# Binder edits on the helical face of HypA

## Target, site and starting design

The target is the hydrogenase maturation factor HypA from an Actinomycetes bacterium; proteins of this family help deliver nickel to hydrogenase enzymes.

Target sequence: MHEYSITCSIIKILNDLIKKHKIKKIKKINFDISPLAHIEPQSIEFYYDFLTKSSKVLKDASLKFRKDKIKIECSICGKSFKSENIVSNCVYCSGNKLRIINSDDIKIMSIET

The site combines the target's N-terminal segment (Met1 to Ser5) with a helix carrying Gln42, Ser43, Phe46, Tyr47, Phe50 and Leu51. Its center is largely aromatic, with Tyr4, Phe46, Tyr47 and Phe50, while Glu3, Glu40 and Lys53 add charge around it. All structures and binding outcomes reported here are computed, and none has been measured.

The binder is a 63-residue minibinder that meets the target with two helices.

Starting design: QPPADSGSRKTRAEREILIELMRLLIRKIEEVIAASGVGSPEARRKIRFYLRQLREAYYEYQQ

A model of the two together, with the target as the first chain:
Amino acid sequence: MHEYSITCSIIKILNDLIKKHKIKKIKKINFDISPLAHIEPQSIEFYYDFLTKSSKVLKDASLKFRKDKIKIECSICGKSFKSENIVSNCVYCSGNKLRIINSDDIKIMSIET
Amino acid sequence: QPPADSGSRKTRAEREILIELMRLLIRKIEEVIAASGVGSPEARRKIRFYLRQLREAYYEYQQ
Repeated sequence: MHEYSITCSIIKILNDLIKKHKIKKIKKINFDISPLAHIEPQSIEFYYDFLTKSSKVLKDASLKFRKDKIKIECSICGKSFKSENIVSNCVYCSGNKLRIINSDDIKIMSIET
Repeated sequence: QPPADSGSRKTRAEREILIELMRLLIRKIEEVIAASGVGSPEARRKIRFYLRQLREAYYEYQQ
């Protein structure tokens, strides 16, 4: 996983939003990180600061990171649920054939201007 | 051996940005060493962080 490339993609998305909504300043960006993602927030912050040092709109924005809940699908009953932790059994049928269905990405949840 | 798949080749401008990043990371490491040497756990943690980023930047540069 290359946090540099991920940060470049984030900035591209932010620039598209800035253009579309004519944003003058972004003060805060809230991210959700998938439990499957091998992403260090400190690396994203470092690359963001480096890549945005000349951007009046993006510079010095506060980056906040939240780990997303684990999304689990039960193969026995077909139902899905979210959990803070790894579990061994389905909350609906107590079956033990579970799989994690999260994507392995980081997402922009919100921006504050 | 260079990567066989070139699904995303970097431009000259992108490579120059990565060179600037690598130079910055080397400077950050030098600053930590000059300020506190390598004896403290905090200094070693900072150096390891910058070295990891330097390795990542180098691999990106080679793409």

On binder helix 1, Ile17, Leu18, Leu21, Leu24 and Leu25 cover the target's aromatic residues, and Glu20 forms a salt bridge with target Lys53. On binder helix 2, Phe49 lies against Gln42, Ser43 and Phe46, Arg52 pairs with Glu3 and Glu40, and Gln53 and Glu60 add hydrogen bonds. This design is the first incumbent.

## A57V and Y58R

Both edits fall on binder helix 2, at residues with no steady contact with the target. The A57V, Y58R variant, set against the incumbent, is predicted to be a stronger binder of the target, and both edits are carried forward. Val57 now rests on target Tyr47, while Arg58 still touches nothing and Glu60 loses its hydrogen bond to Ser5. The added nonpolar contact may contribute, but the two edits are not separated.

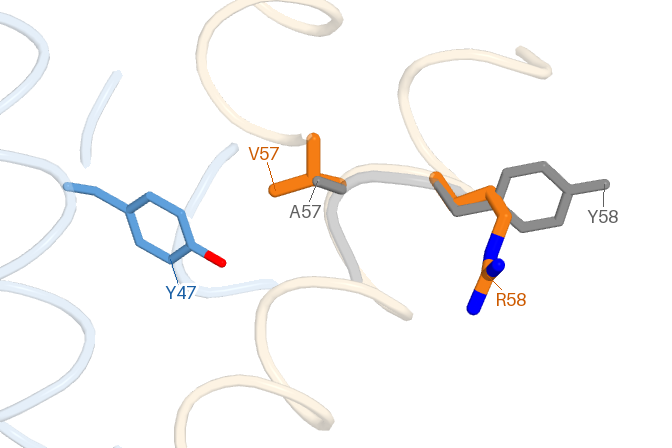
Close-up of A57V and Y58R, with the old side chains in gray, the new ones in orange and target Tyr47 in blue. These views use one predicted model apiece and draw its polar contacts as dashes; only those that persist from model to model count as bonds in the text.

## L18F and Q53G

In the incumbent, Leu18 on helix 1 sits against target Tyr4. Gln53 on helix 2 hydrogen-bonds to Ser43 and Tyr47 and also lies against Tyr47. Computed for L18F with Q53G: much weaker binding to the target, so the incumbent stays. The model finds no reliable placement for this design. Glycine has no side chain to replace glutamine's contacts, which may matter, though the share due to L18F is unknown.

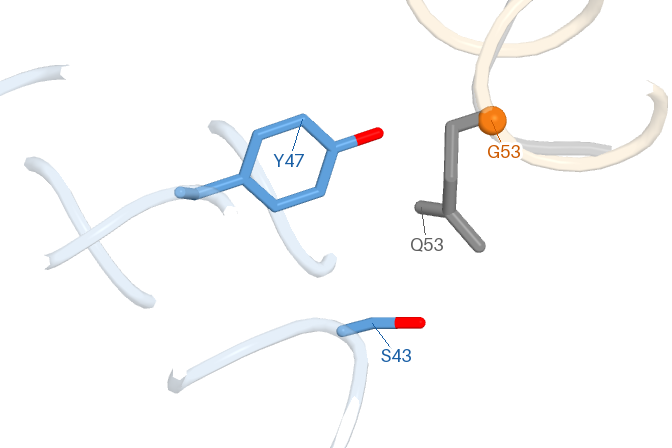
Close-up of Q53G with target Ser43 and Tyr47.

## D5S, A35R and S40G

Asp5 and Ser40 lie in binder loops and Ala35 is on helix 1; none has a steady target contact. It seems that this trio, when placed in the incumbent, is unfavorable to predicted binding, and it is dropped. The new residues make no steady contact either, so the interface offers no explanation.

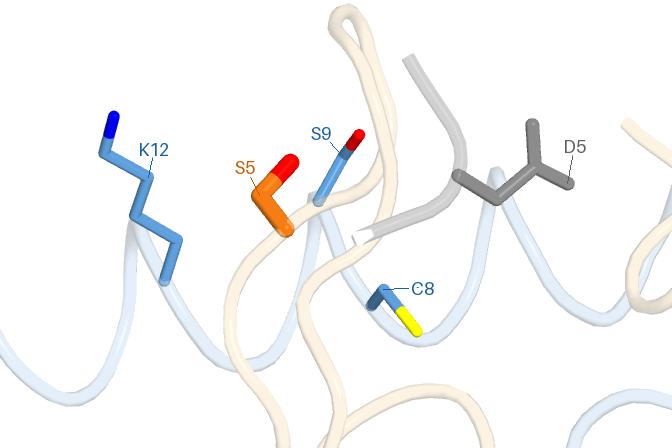
Close-up of D5S, with the old binder laid onto the new pose and target Cys8, Ser9 and Lys12 drawn.

## D5S, K10R and E30R

D5S appears again, now with K10R in the same N-terminal loop and E30R on helix 1. All three original residues are clear of the target. Once these edits are made, the interaction with the target is predicted to be strengthened, and the design becomes the incumbent. None of the new side chains makes a steady contact, so the contacts do not account for the gain, nor does the trial show which edit matters.

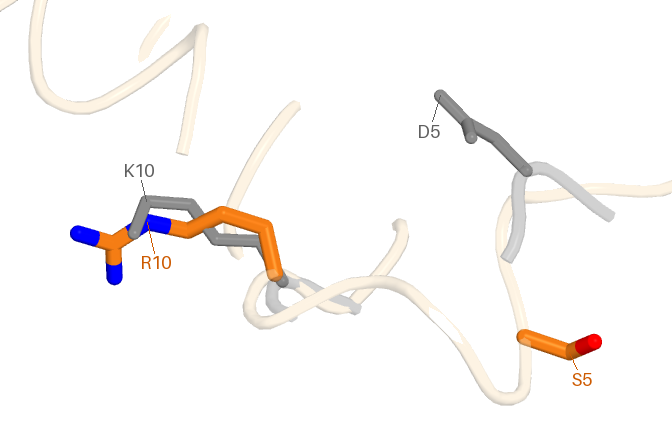
Close-up of D5S and K10R, with the old binder laid onto the new pose and no target residue close enough to be drawn.

## L21A

Leu21, on helix 1, touches four target aromatics: Tyr4, Phe46, Tyr47 and Phe50. Per the model, L21A probably lowers affinity for the target, and leucine is retained. Ala21 reaches only Phe50. The smaller side chain likely gives up nonpolar contact, and as a single edit this result belongs to position 21 alone.

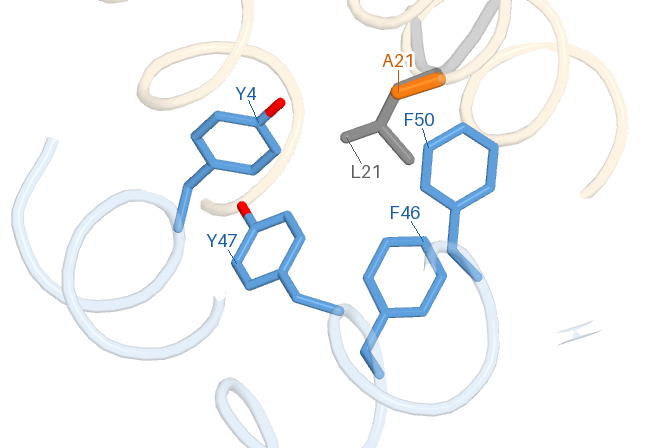
Close-up of L21A with target Tyr4, Phe46, Tyr47 and Phe50.

## R52E and E60Q

Both residues are on helix 2. In the incumbent, Arg52 forms a salt bridge with target Glu40, and Glu60 lies against Tyr4. The R52E, E60Q variant, set against the incumbent, is predicted to be a far weaker binder of the target, and it is rejected. Glu52 has no steady contact, whereas Gln60 keeps Tyr4. Binder Glu56 also loses its hydrogen bonds to the backbone of Glu3 and Tyr4. Reversing the charge at position 52 beside an acidic target residue is a plausible cause, although E60Q is not excluded.

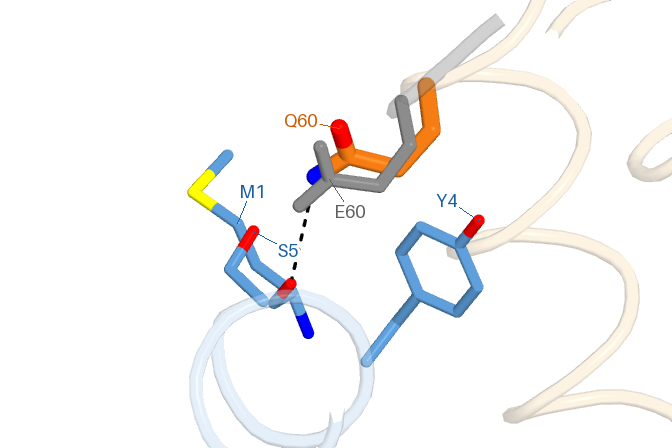
Close-up of E60Q with target Met1, Tyr4 and Ser5.

## L18G, F49M and V57S

These edits alter three nonpolar contacts: Leu18 with Tyr4, Phe49 with Gln42, Ser43 and Phe46, and Val57 with Tyr47. Computed for the three together: much weaker binding to the target, and the incumbent is unchanged. No dependable pose emerges. Two of the three replacements are smaller and less nonpolar, which may weaken the interface, but the individual effects remain unknown.

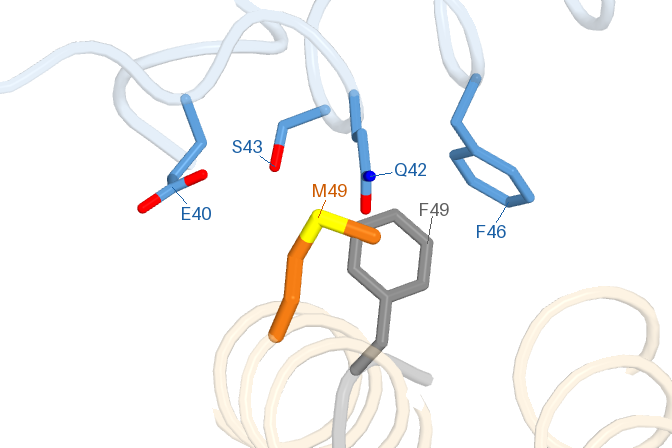
Close-up of F49M with target Glu40, Gln42, Ser43 and Phe46.

## Q53L

Gln53 hydrogen-bonds to Ser43 and Tyr47 and lies against Tyr47. It seems that Q53L, when placed in the incumbent, is favorable to predicted binding, and the edit is carried forward. Leu53 gives up both hydrogen bonds and contacts Phe46 and Tyr47. Nearby, Tyr50 gains Phe46, and Glu56 gains contact with Glu3 and a hydrogen bond to Tyr47, while Leu21 and Phe49 lose Phe46. A nonpolar side chain probably suits this aromatic surface better than a polar one.

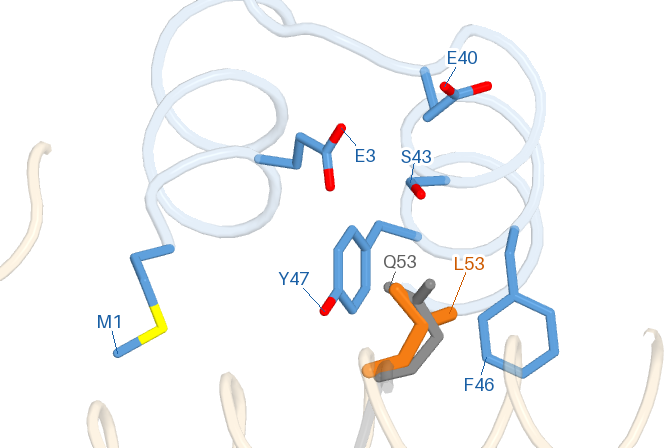
Close-up of Q53L with target Met1, Glu3, Glu40, Ser43, Phe46 and Tyr47.

## L53R

The same position now receives a positive charge in place of the leucine that touches Phe46 and Tyr47. Once L53R is made, the interaction with the target is predicted to be severely undermined, and Leu53 stays. Yet Arg53 gains contacts: a salt bridge with Glu40, hydrogen bonds to Ser43 and Tyr47, and packing against Ser43, Phe46 and Tyr47. Meanwhile, Arg52 loses its salt bridge with Glu3 and its hydrogen bond to Ser43. The new polar contacts may not repay the cost of placing a charge against aromatic residues.

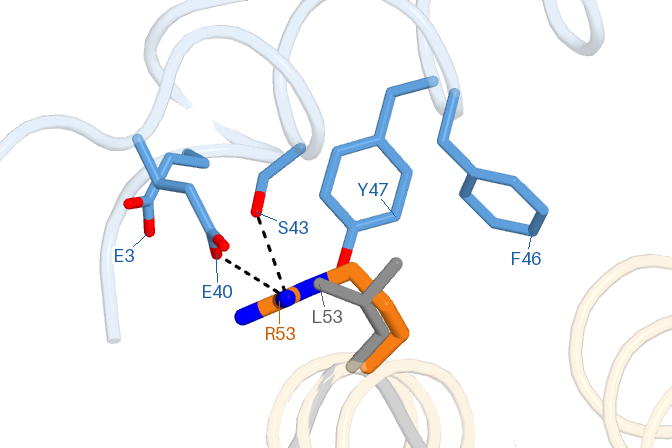
Close-up of L53R with target Glu3, Glu40, Ser43, Phe46 and Tyr47.

## V57I

Val57 lies against target Tyr47, and isoleucine is slightly larger. Per the model, V57I probably does not alter affinity for the target appreciably, so valine is kept. Ile57 holds Tyr47 and adds Tyr4. Both side chains are nonpolar and similar in size, which may be why the extra contact makes little difference.

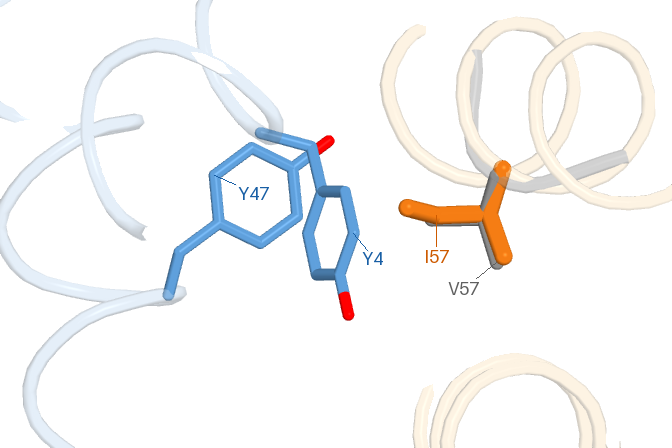
Close-up of V57I with target Tyr4 and Tyr47.

## L53Q, V57A and R58Y

These edits restore the starting residues at three helix 2 positions. Leu53 touches Phe46 and Tyr47, Val57 touches Tyr47, and Arg58 has no steady contact. The triple variant, set against the incumbent, is predicted to be a far weaker binder of the target, and it is set aside. Gln53 recovers hydrogen bonds to Ser43 and Tyr47 and still touches both aromatics, but Ala57 loses Tyr47 and Tyr58 contacts nothing steadily. Reduced nonpolar character at positions 53 and 57 is a reasonable explanation, with the shares unresolved.

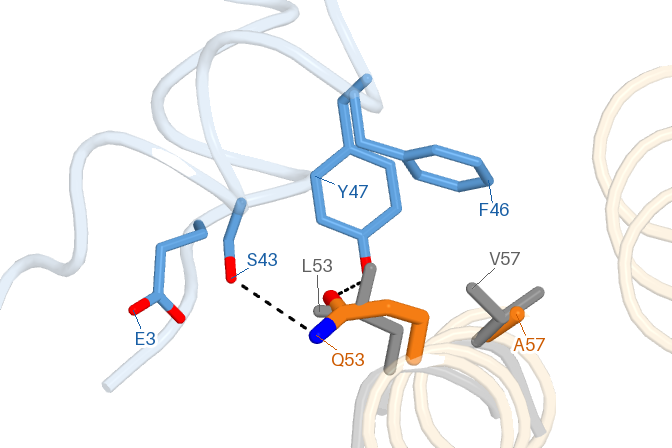
Close-up of L53Q and V57A with target Glu3, Ser43, Phe46 and Tyr47.

## E20D, L25Q and E56R

In the incumbent, Glu20 touches Phe50 and pairs with Lys53, and Leu25 covers Phe46. Glu56 touches His2, Glu3, Tyr4 and Tyr47, with hydrogen bonds to Tyr47 and to the backbone of Glu3 and Tyr4, despite the like charge of Glu3. Computed for this trio: much weaker binding to the target, so none is kept. The binder moves to a different pose, where Asp20 meets target Lys20 and His21, Gln25 meets target Ile108, and Arg56 has no steady contact. The original interface is lost, but the edit responsible cannot be identified.

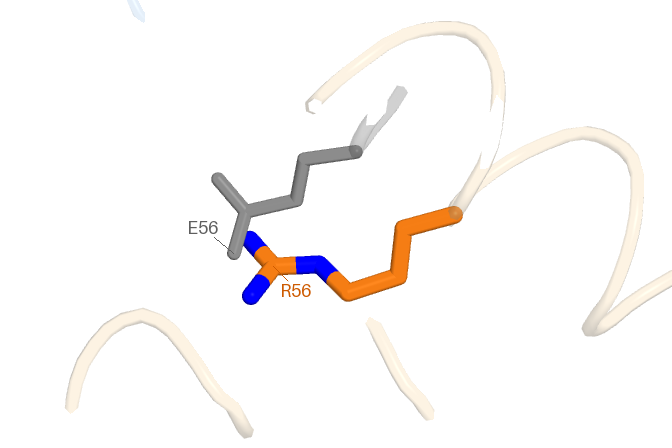
Close-up of E56R, with the old binder laid onto the new pose and no target residue close enough to be drawn.

## E20D, F49M and E56P

Glu20 and Glu56 have the roles just described, and Phe49 now rests on Gln42 and Ser43. It seems that these edits, when placed in the incumbent, are highly unfavorable to predicted binding, and they are discarded. The model gives no trustworthy pose. Proline cannot supply the side-chain hydrogen bonds of Glu56, a likely but unisolated contributor.

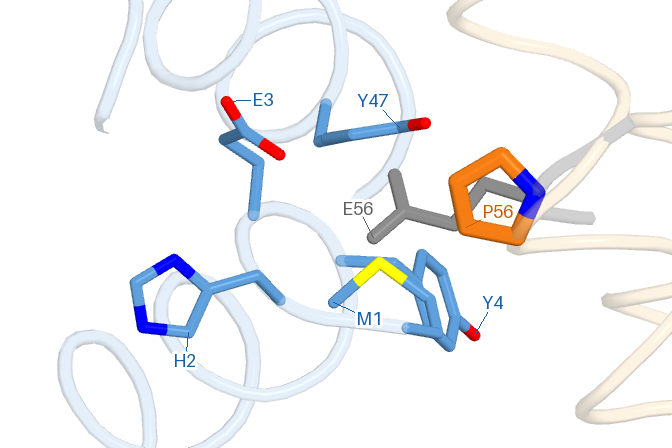
Close-up of E56P with target Met1, His2, Glu3, Tyr4 and Tyr47.

## F49R

Here Phe49, resting on Gln42 and Ser43, is changed alone. Once F49R is made, the interaction with the target is predicted to be greatly undermined, and phenylalanine remains. Arg49 contacts Glu40 and Gln42, with a hydrogen bond to Gln42, but loses Ser43; Leu21 regains Phe46. Polar contacts seem a poor substitute for the aromatic side chain.

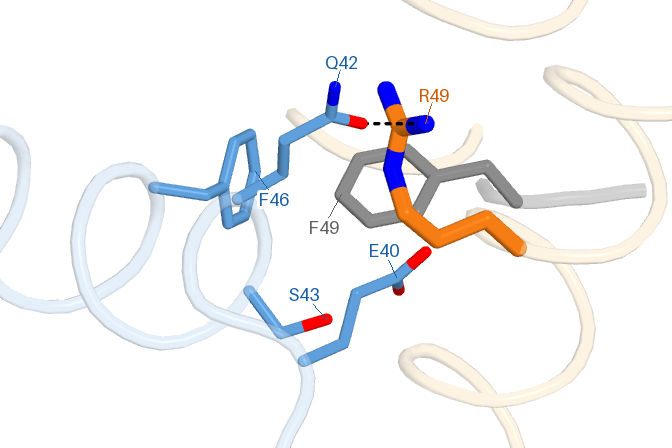
Close-up of F49R with target Glu40, Gln42, Ser43 and Phe46.

## Y59Q

Tyr59, on helix 2, has no steady target contact. Per the model, Y59Q probably leaves affinity for the target about the same, and tyrosine is kept. Gln59 only grazes Met1, while Glu56 loses its hydrogen bond to the backbone of Tyr4. The small change in contact fits the small effect.

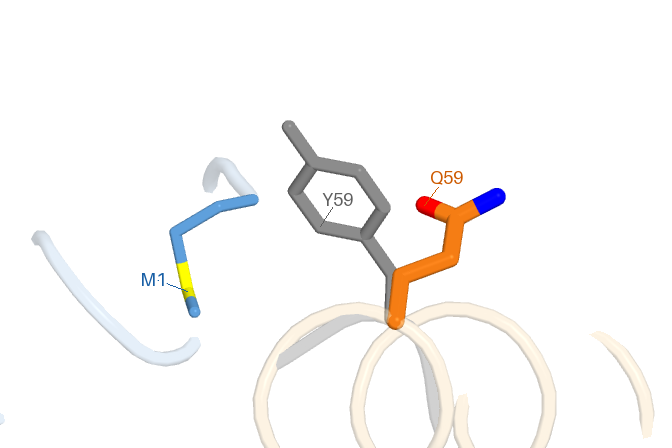
Close-up of Y59Q with target Met1.

## Y59R

The same tyrosine is now replaced by a charged residue. The Y59R variant, set against the incumbent, is predicted to be a roughly equivalent binder of the target, and it is not adopted. Arg59 also lacks a steady contact, consistent with a position that has little role in the interface.

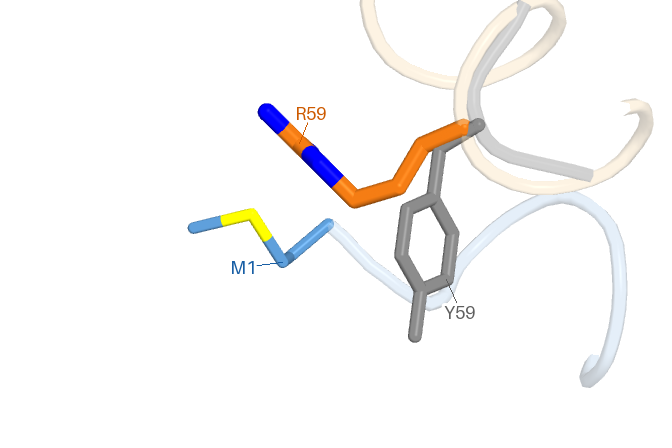
Close-up of Y59R with target Met1.

## The final design

The best design is the one that gained Q53L, which also carries D5S, K10R, E30R, A57V and Y58R. It is predicted to bind far better than the starting design.

Final design: QPPASSGSRRTRAEREILIELMRLLIRKIREVIAASGVGSPEARRKIRFYLRLLREVRYEYQQ

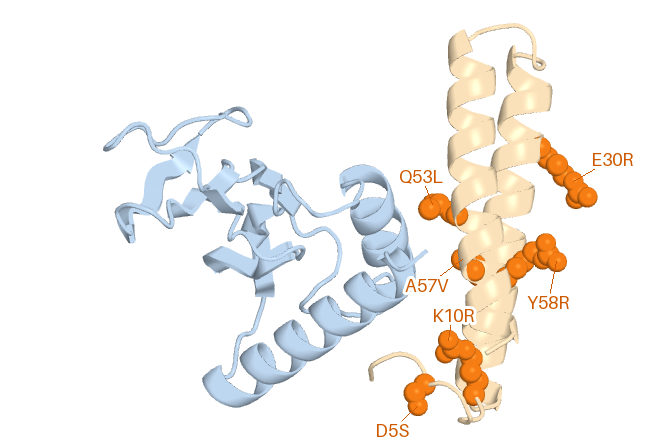
The whole final complex, with the target in pale blue, the binder in pale orange and the side chains that differ from the start as orange spheres.

## What this target wants from a binder

The predictions favor a nonpolar binder surface over Tyr4, Phe46, Tyr47 and Phe50. Leucine at 21 is supported by a single edit, as is leucine at 53, where glutamine is weaker and arginine much weaker despite its added contacts. Phenylalanine at 49 is also favored, since arginine alone is costly there; methionine appears only in failed combinations. At 57, valine and isoleucine perform alike, while alanine and serine are tested only alongside other edits. Leucine at 18 contacts Tyr4, but its replacements were never isolated.

Charge appears useful at the edges. Arg52 faces Glu3 and Glu40, Glu20 faces Lys53, and Glu56 hydrogen-bonds to the N-terminal segment. Keeping them is prudent, though every loss there came with other edits. Position 59 tolerates change. Edits away from the contacts can accompany gains or losses that the interface does not explain, so they call for testing one at a time. Above all, the predictions advise against trading nonpolar cover at 49 or 53 for charge, even when new salt bridges or hydrogen bonds appear.